Nanobody mutations at a CinA domain interface

The target is a CinA C-terminal domain-containing protein from Actinomycetota.

Target sequence: MSQFVITKSVIKRLTKLNKTLSVAESITAGGIAEQLTRVPGSSKVFLGGVIAYSDEIKISQLLIIKSDLKKHTAVSEQVAIEMANNVRKKFKSDYAISTTGVAGPKKAYGQKVGTVWVGISSQKESFAIALALSGDREVIRHATITSALAALERTLKP

Starting nanobody, numbered sequentially along its chain: QVQLVESGGGMVQPGGSLRLSCAASGFRFDLYDMSWVRRAPGKGPEWVSYINLIENTIDYADSVKGRFTISRDNAKNTLYLQMNSLKPEDTALYYCARGPVRGKVLLADIWGQGTQVTVSS

Every structure here, and every gain, loss or tie in binding, is computed rather than measured.

In the binder's CDR2, Ile54 rests against Thr146 on a target helix. Does I54A reduce affinity?

Prediction: Yes, affinity seems to decrease. Ala54 touches target Ser147 instead, and binder Leu53 trades target Ala151 for Ser147. Binder Arg102 gains contacts, but apparently too little to offset the shortened side chain.

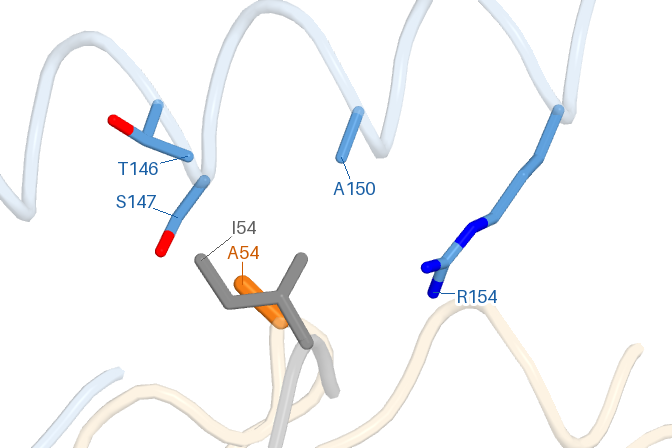
I54A near target Thr146 and Ser147, with the old side chain gray, the new one orange and target residues blue. These views use one predicted model apiece and draw its polar contacts as dashes; some don't hold up in repeat predictions, and the text doesn't count them.

Asp33 in CDR1 grazes the target strand at Ala130, Leu131 and Ala132. What's the likely effect of D33Y?

Prediction: Likely a large loss in binding. No reliable pose emerges, so we can only suspect that the ring and its hydroxyl are hard to accommodate.

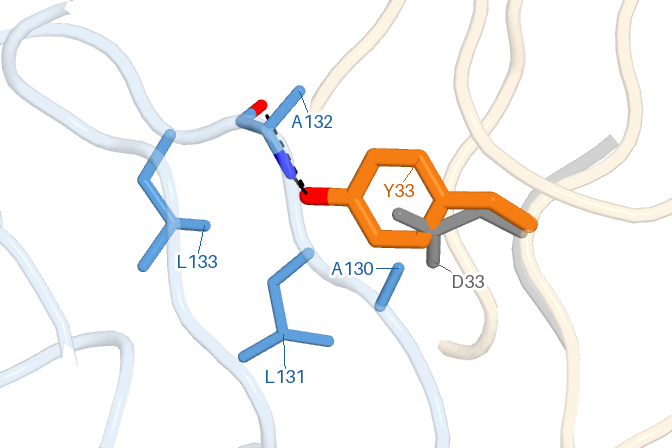
D33Y beside target Ala130, Leu131 and Ala132.

Leu31 in CDR1 nestles against target Phe127, Ala151 and Arg154. So, L31N: good idea or bad idea for binding?

Prediction: Bad idea; modelled binding drops sharply. The pose becomes uncertain. A polar amide probably suits this largely nonpolar patch poorly.

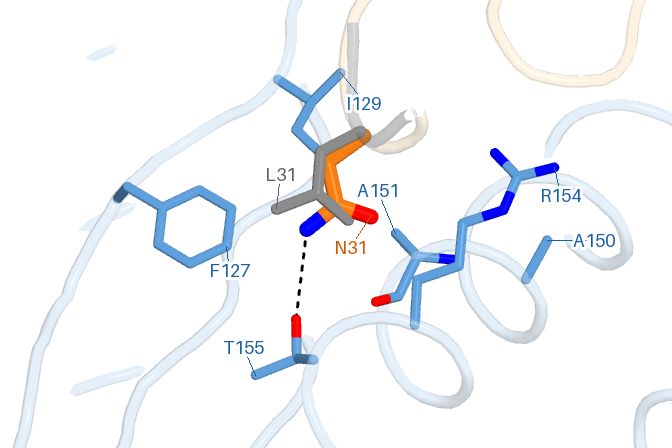
L31N among target Phe127, Ala151 and Arg154.

Asp30 in CDR1 leans on target Arg154 and hydrogen-bonds to it through its own backbone. Would the D30E variant be preferred over the parent sequence?

Prediction: No; neither is expected to bind better. Glutamate keeps the charge and both interactions, and Asp30 stays.

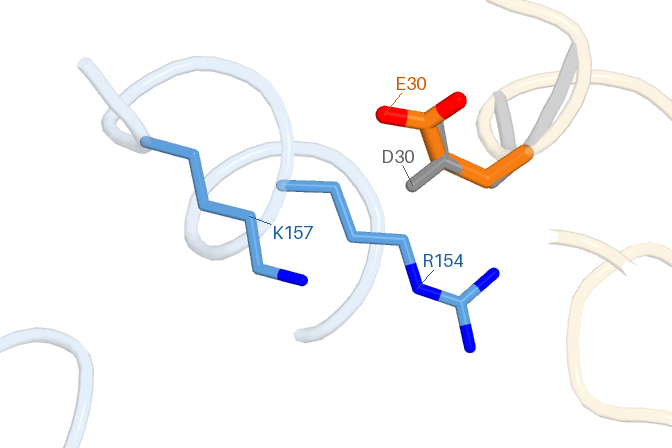
D30E near target Arg154 and Lys157.

Return to binder Leu31, against target Phe127, Ala151 and Arg154. Does L31P reduce affinity?

Prediction: Yes, affinity seems to fall steeply, with no dependable pose. Proline lacks leucine's reach and may also distort the loop.

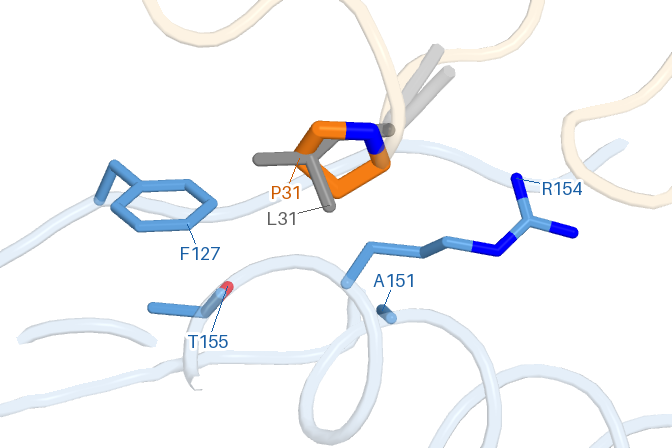
L31P facing target Phe127, Ala151 and Arg154.

Binder Asp33 only brushes target Ala130 through Ala132. What's the likely effect of D33F?

Prediction: Likely no real change, so the parent sequence stands. The ring packs against target Leu131 and Ala132, while binder Arg102 loses its hydrogen bond to the Ala132 backbone. Gain and loss may cancel.

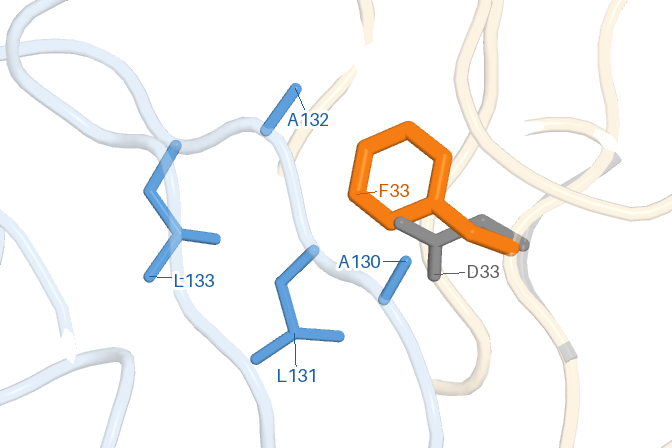
D33F alongside target Leu131 and Ala132.

Leu53 in CDR2 touches target Ala151, and its backbone hydrogen-bonds to target Arg154. Is L53F a good or bad idea?

Prediction: Good idea; computed affinity rises greatly, and L53F joins the parent sequence. Phe53 keeps the hydrogen bond and spans the target's strand (Ile129, Leu131) and helix (Ser147, Ala150, Ala151, Arg154). Filling the space between them likely outweighs binder Ile54's lost packing against target Thr146.

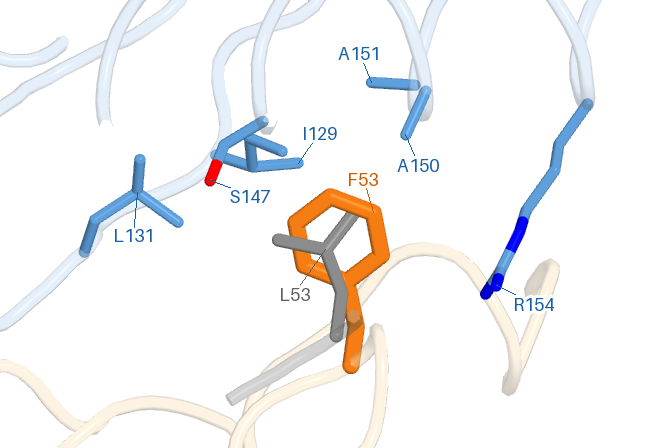
L53F among target Ile129, Leu131, Ala150 and Ala151.

Binder Ile54 now only skims target Thr146, Ser147, Ala150 and Arg154. Would the I54F variant be preferred over the new parent sequence?

Prediction: No, the parent is predicted to bind far better. Phe54 reaches target Ile6, Thr146 and Ala150, added contacts that do not explain the loss. Perhaps neighboring rings crowd the loop.

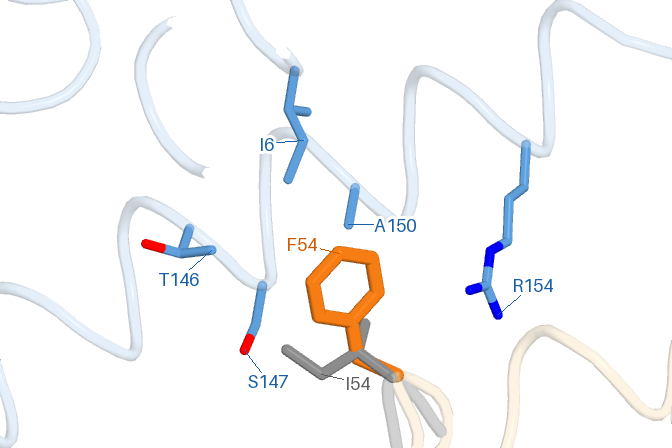
I54F near target Ile6, Thr146 and Ala150.

Tyr32 in CDR1 lies against Ile129 on the target strand. Does Y32I reduce affinity?

Prediction: Yes, affinity seems to decrease. Isoleucine hardly reaches Ile129, suggesting that being hydrophobic is not enough without the ring's length and breadth.

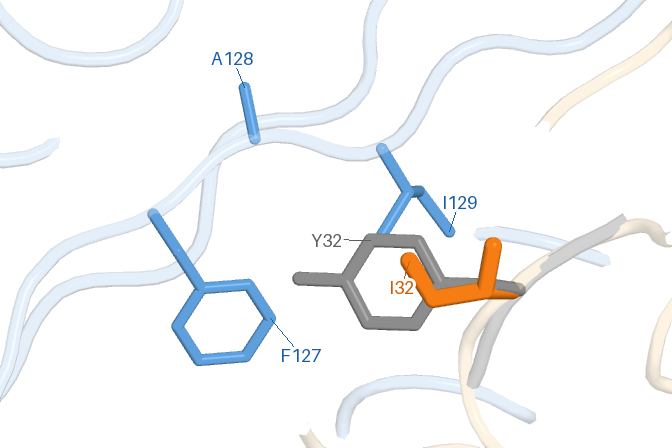
Y32I beside target Phe127, Ala128 and Ile129.

Stay with binder Tyr32 and its contact with target Ile129. What's the likely effect of Y32T?

Prediction: Likely a large loss in binding. Thr32 makes no lasting target contact, and binder Phe53 loses target Leu131, although binder Lys104 gains a backbone hydrogen bond to target Lys112. Tyrosine may help support the surrounding packing.

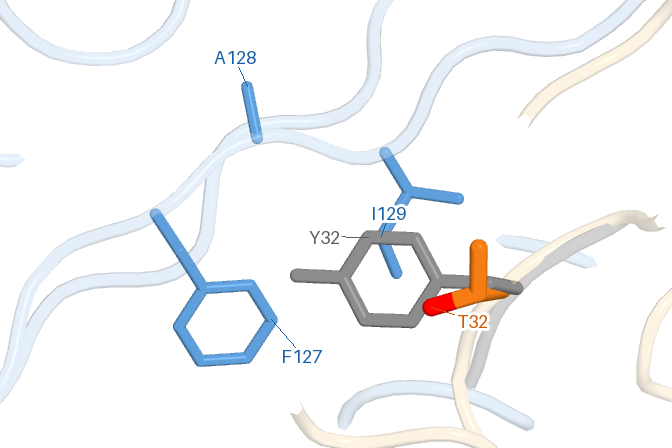
Y32T opposite target Phe127, Ala128 and Ile129.

In the current parent sequence, CDR2's Tyr50 makes only glancing contact with target Ala132. How about Y50E: good idea or bad?

Prediction: Bad idea; expected binding drops sharply, and no pose is convincing. So faint a contact cannot explain that. The ring may brace the binder's loops in a way a carboxylate cannot.

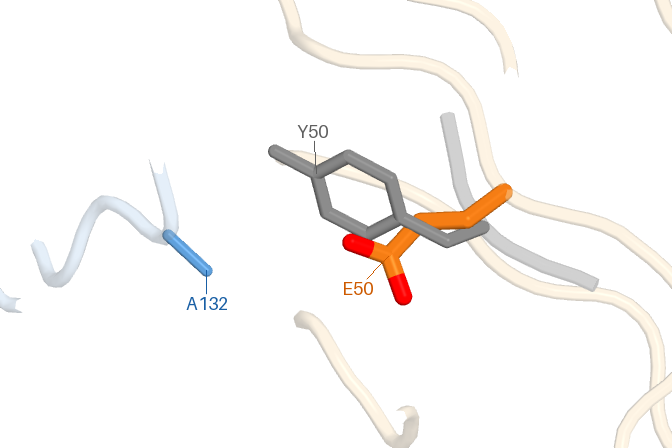
Y50E near target Ala132.

Asp109 in CDR3 sits near another negative charge, target Glu77. Would the D109Y variant be preferred over the parent sequence?

Prediction: No, modelled binding is far better for the parent. Tyrosine removes the like-charge pairing and touches target Trp117, so the contacts leave this unexplained. Aspartate might help shape CDR3.

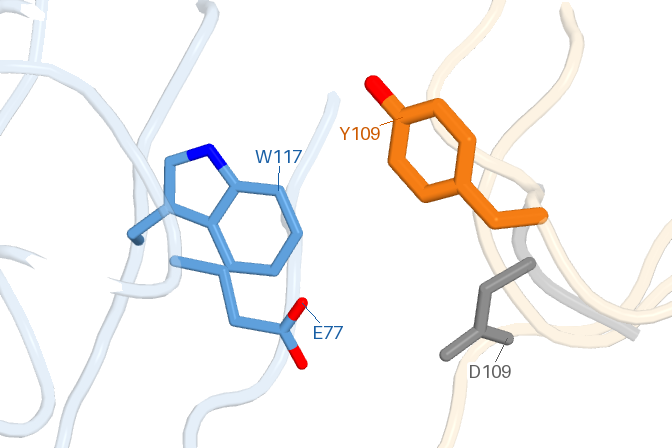
D109Y with target Glu77 and Trp117.

Pro100 in CDR3 sits on target Ala130, Leu131 and Ala132. Does P100M reduce affinity?

Prediction: Yes, affinity seems to decrease greatly. The binder cannot be placed with confidence. Proline's compact, rigid ring probably fits the strand and steadies the loop better than flexible methionine.

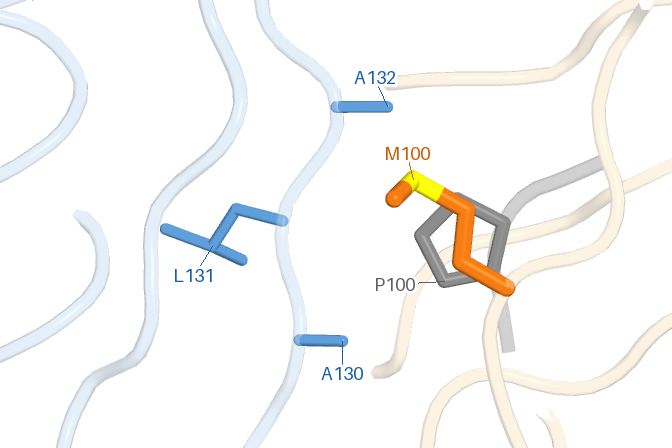
P100M over target Ala130, Leu131 and Ala132.

Binder Asp33 still grazes target Ala130 through Ala132, but the parent sequence now carries Phe53. What's the likely effect of D33F this time?

Prediction: Likely a large loss in binding. Phe33 again meets target Leu131 and Ala132, and binder Tyr50 gains a hydrogen bond to the Ala132 backbone. But Phe53 loses Leu131, and binder Arg102 loses its hydrogen bonds to target Ala132 and Ser134. The two phenylalanines may compete for space, making a once neutral mutation costly.

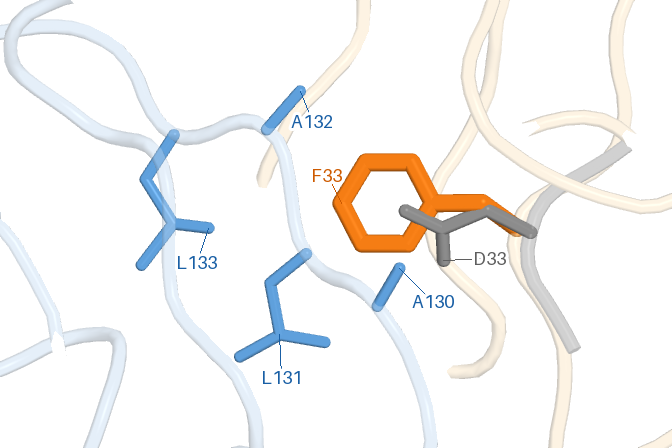
D33F beside target Ala130 through Leu133.

Val105 in CDR3 touches Lys112 in a target loop. Is V105W a good or bad idea for binding?

Prediction: Good idea; predicted affinity rises, and the mutation is carried forward. Trp105 keeps Lys112, adds target Gly114, Ala132 and Leu133, and hydrogen-bonds to target Thr115. The broad indole, with its NH donor, plausibly uses surface that valine cannot reach. Elsewhere, binder Arg28 gains a hydrogen bond to the backbone of target Thr155.

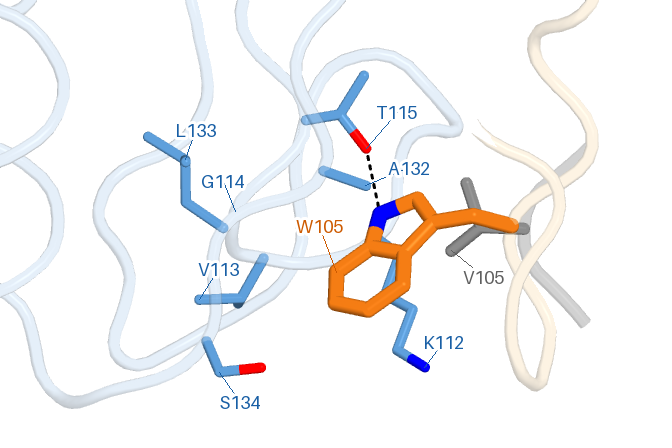
V105W among target Lys112, Gly114, Thr115 and Ala132.

Next door in CDR3, Leu106 has no consistent contact with the target. Would the L106V variant be preferred over the parent sequence?

Prediction: Yes, it is expected to bind better, and it becomes the parent. Val106 makes no steady contact either, but binder Trp105 gains packing against target Val113 and Thr115. Binder Leu107 picks up target Ala132 as binder Arg102 stops packing there. The benefit looks indirect, perhaps from the loop settling differently.

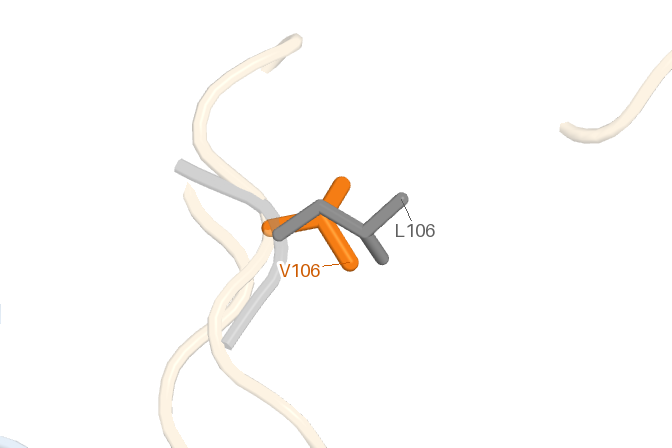
L106V, with no target residue near enough to draw.

Binder Leu31 still rests on target Phe127, Ala151 and Arg154. Does L31F reduce affinity?

Prediction: Yes, affinity seems to decrease, although Phe31 keeps those partners and adds target Thr155. Taken with asparagine and proline, this suggests that the patch favors leucine's shape as well as its nonpolar character.

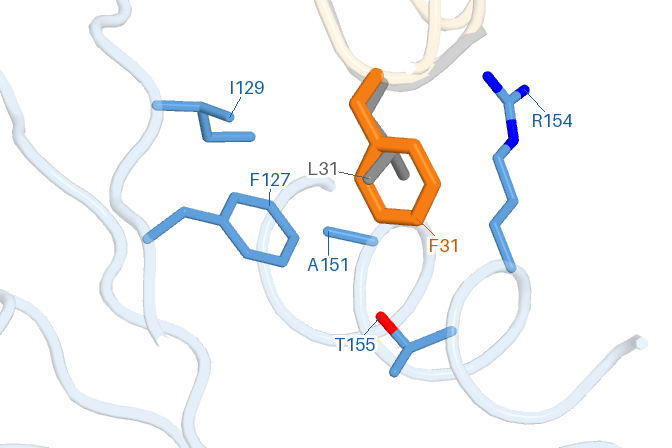
L31F among target Phe127, Ala151, Arg154 and Thr155.

Binder Asp30 now engages target Arg154 only through its backbone hydrogen bond. What's the likely effect of D30S?

Prediction: Likely no real change, and Asp30 is retained. Serine keeps the bond, as glutamate does, presumably because a backbone interaction asks little of the side chain.

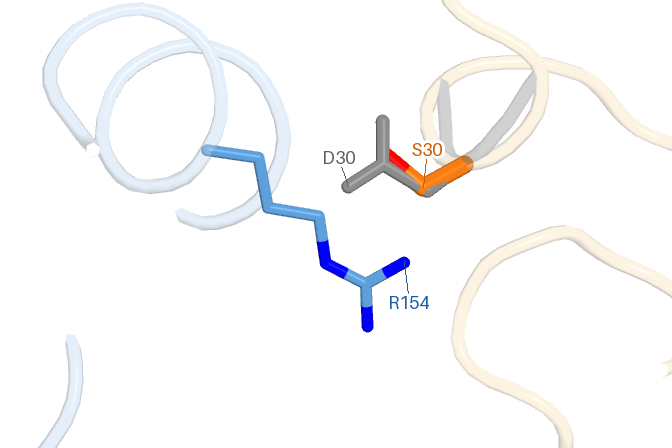
D30S beside target Arg154.

The best design carries L53F, V105W and L106V. Its modelled interface is confident, and it is predicted to bind far better than the starting nanobody.

Final sequence: QVQLVESGGGMVQPGGSLRLSCAASGFRFDLYDMSWVRRAPGKGPEWVSYINFIENTIDYADSVKGRFTISRDNAKNTLYLQMNSLKPEDTALYYCARGPVRGKWVLADIWGQGTQVTVSS

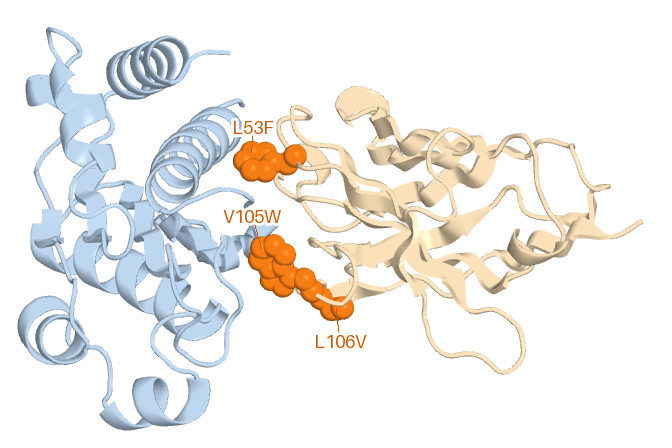
The final complex, with the target pale blue, the binder pale orange and the mutated side chains as orange spheres.

What, then, does this target want from a binder? The predictions favor phenylalanine at binder position 53, bridging the target's strand and helix, and tryptophan at 105, reaching target Lys112 through Thr115, with valine beside it at 106. They favor keeping the binder's Leu31, Tyr32 and Pro100 against the nonpolar stretch from target Phe127 to Ala132, where binder Leu107 also packs. Polar links, untested by mutation, run from binder Arg102 to target Ala132 and Ser134, and from binder Arg28 to target Thr155 and, by a salt bridge, Glu125. Binder position 30 accepts aspartate, glutamate or serine.

On the binder, the predictions argue against smaller side chains at 32, alanine or phenylalanine at 54, and a ring at 33 once Phe53 is present. They also favor retaining Tyr50 and Asp109, however little their contacts appear to offer.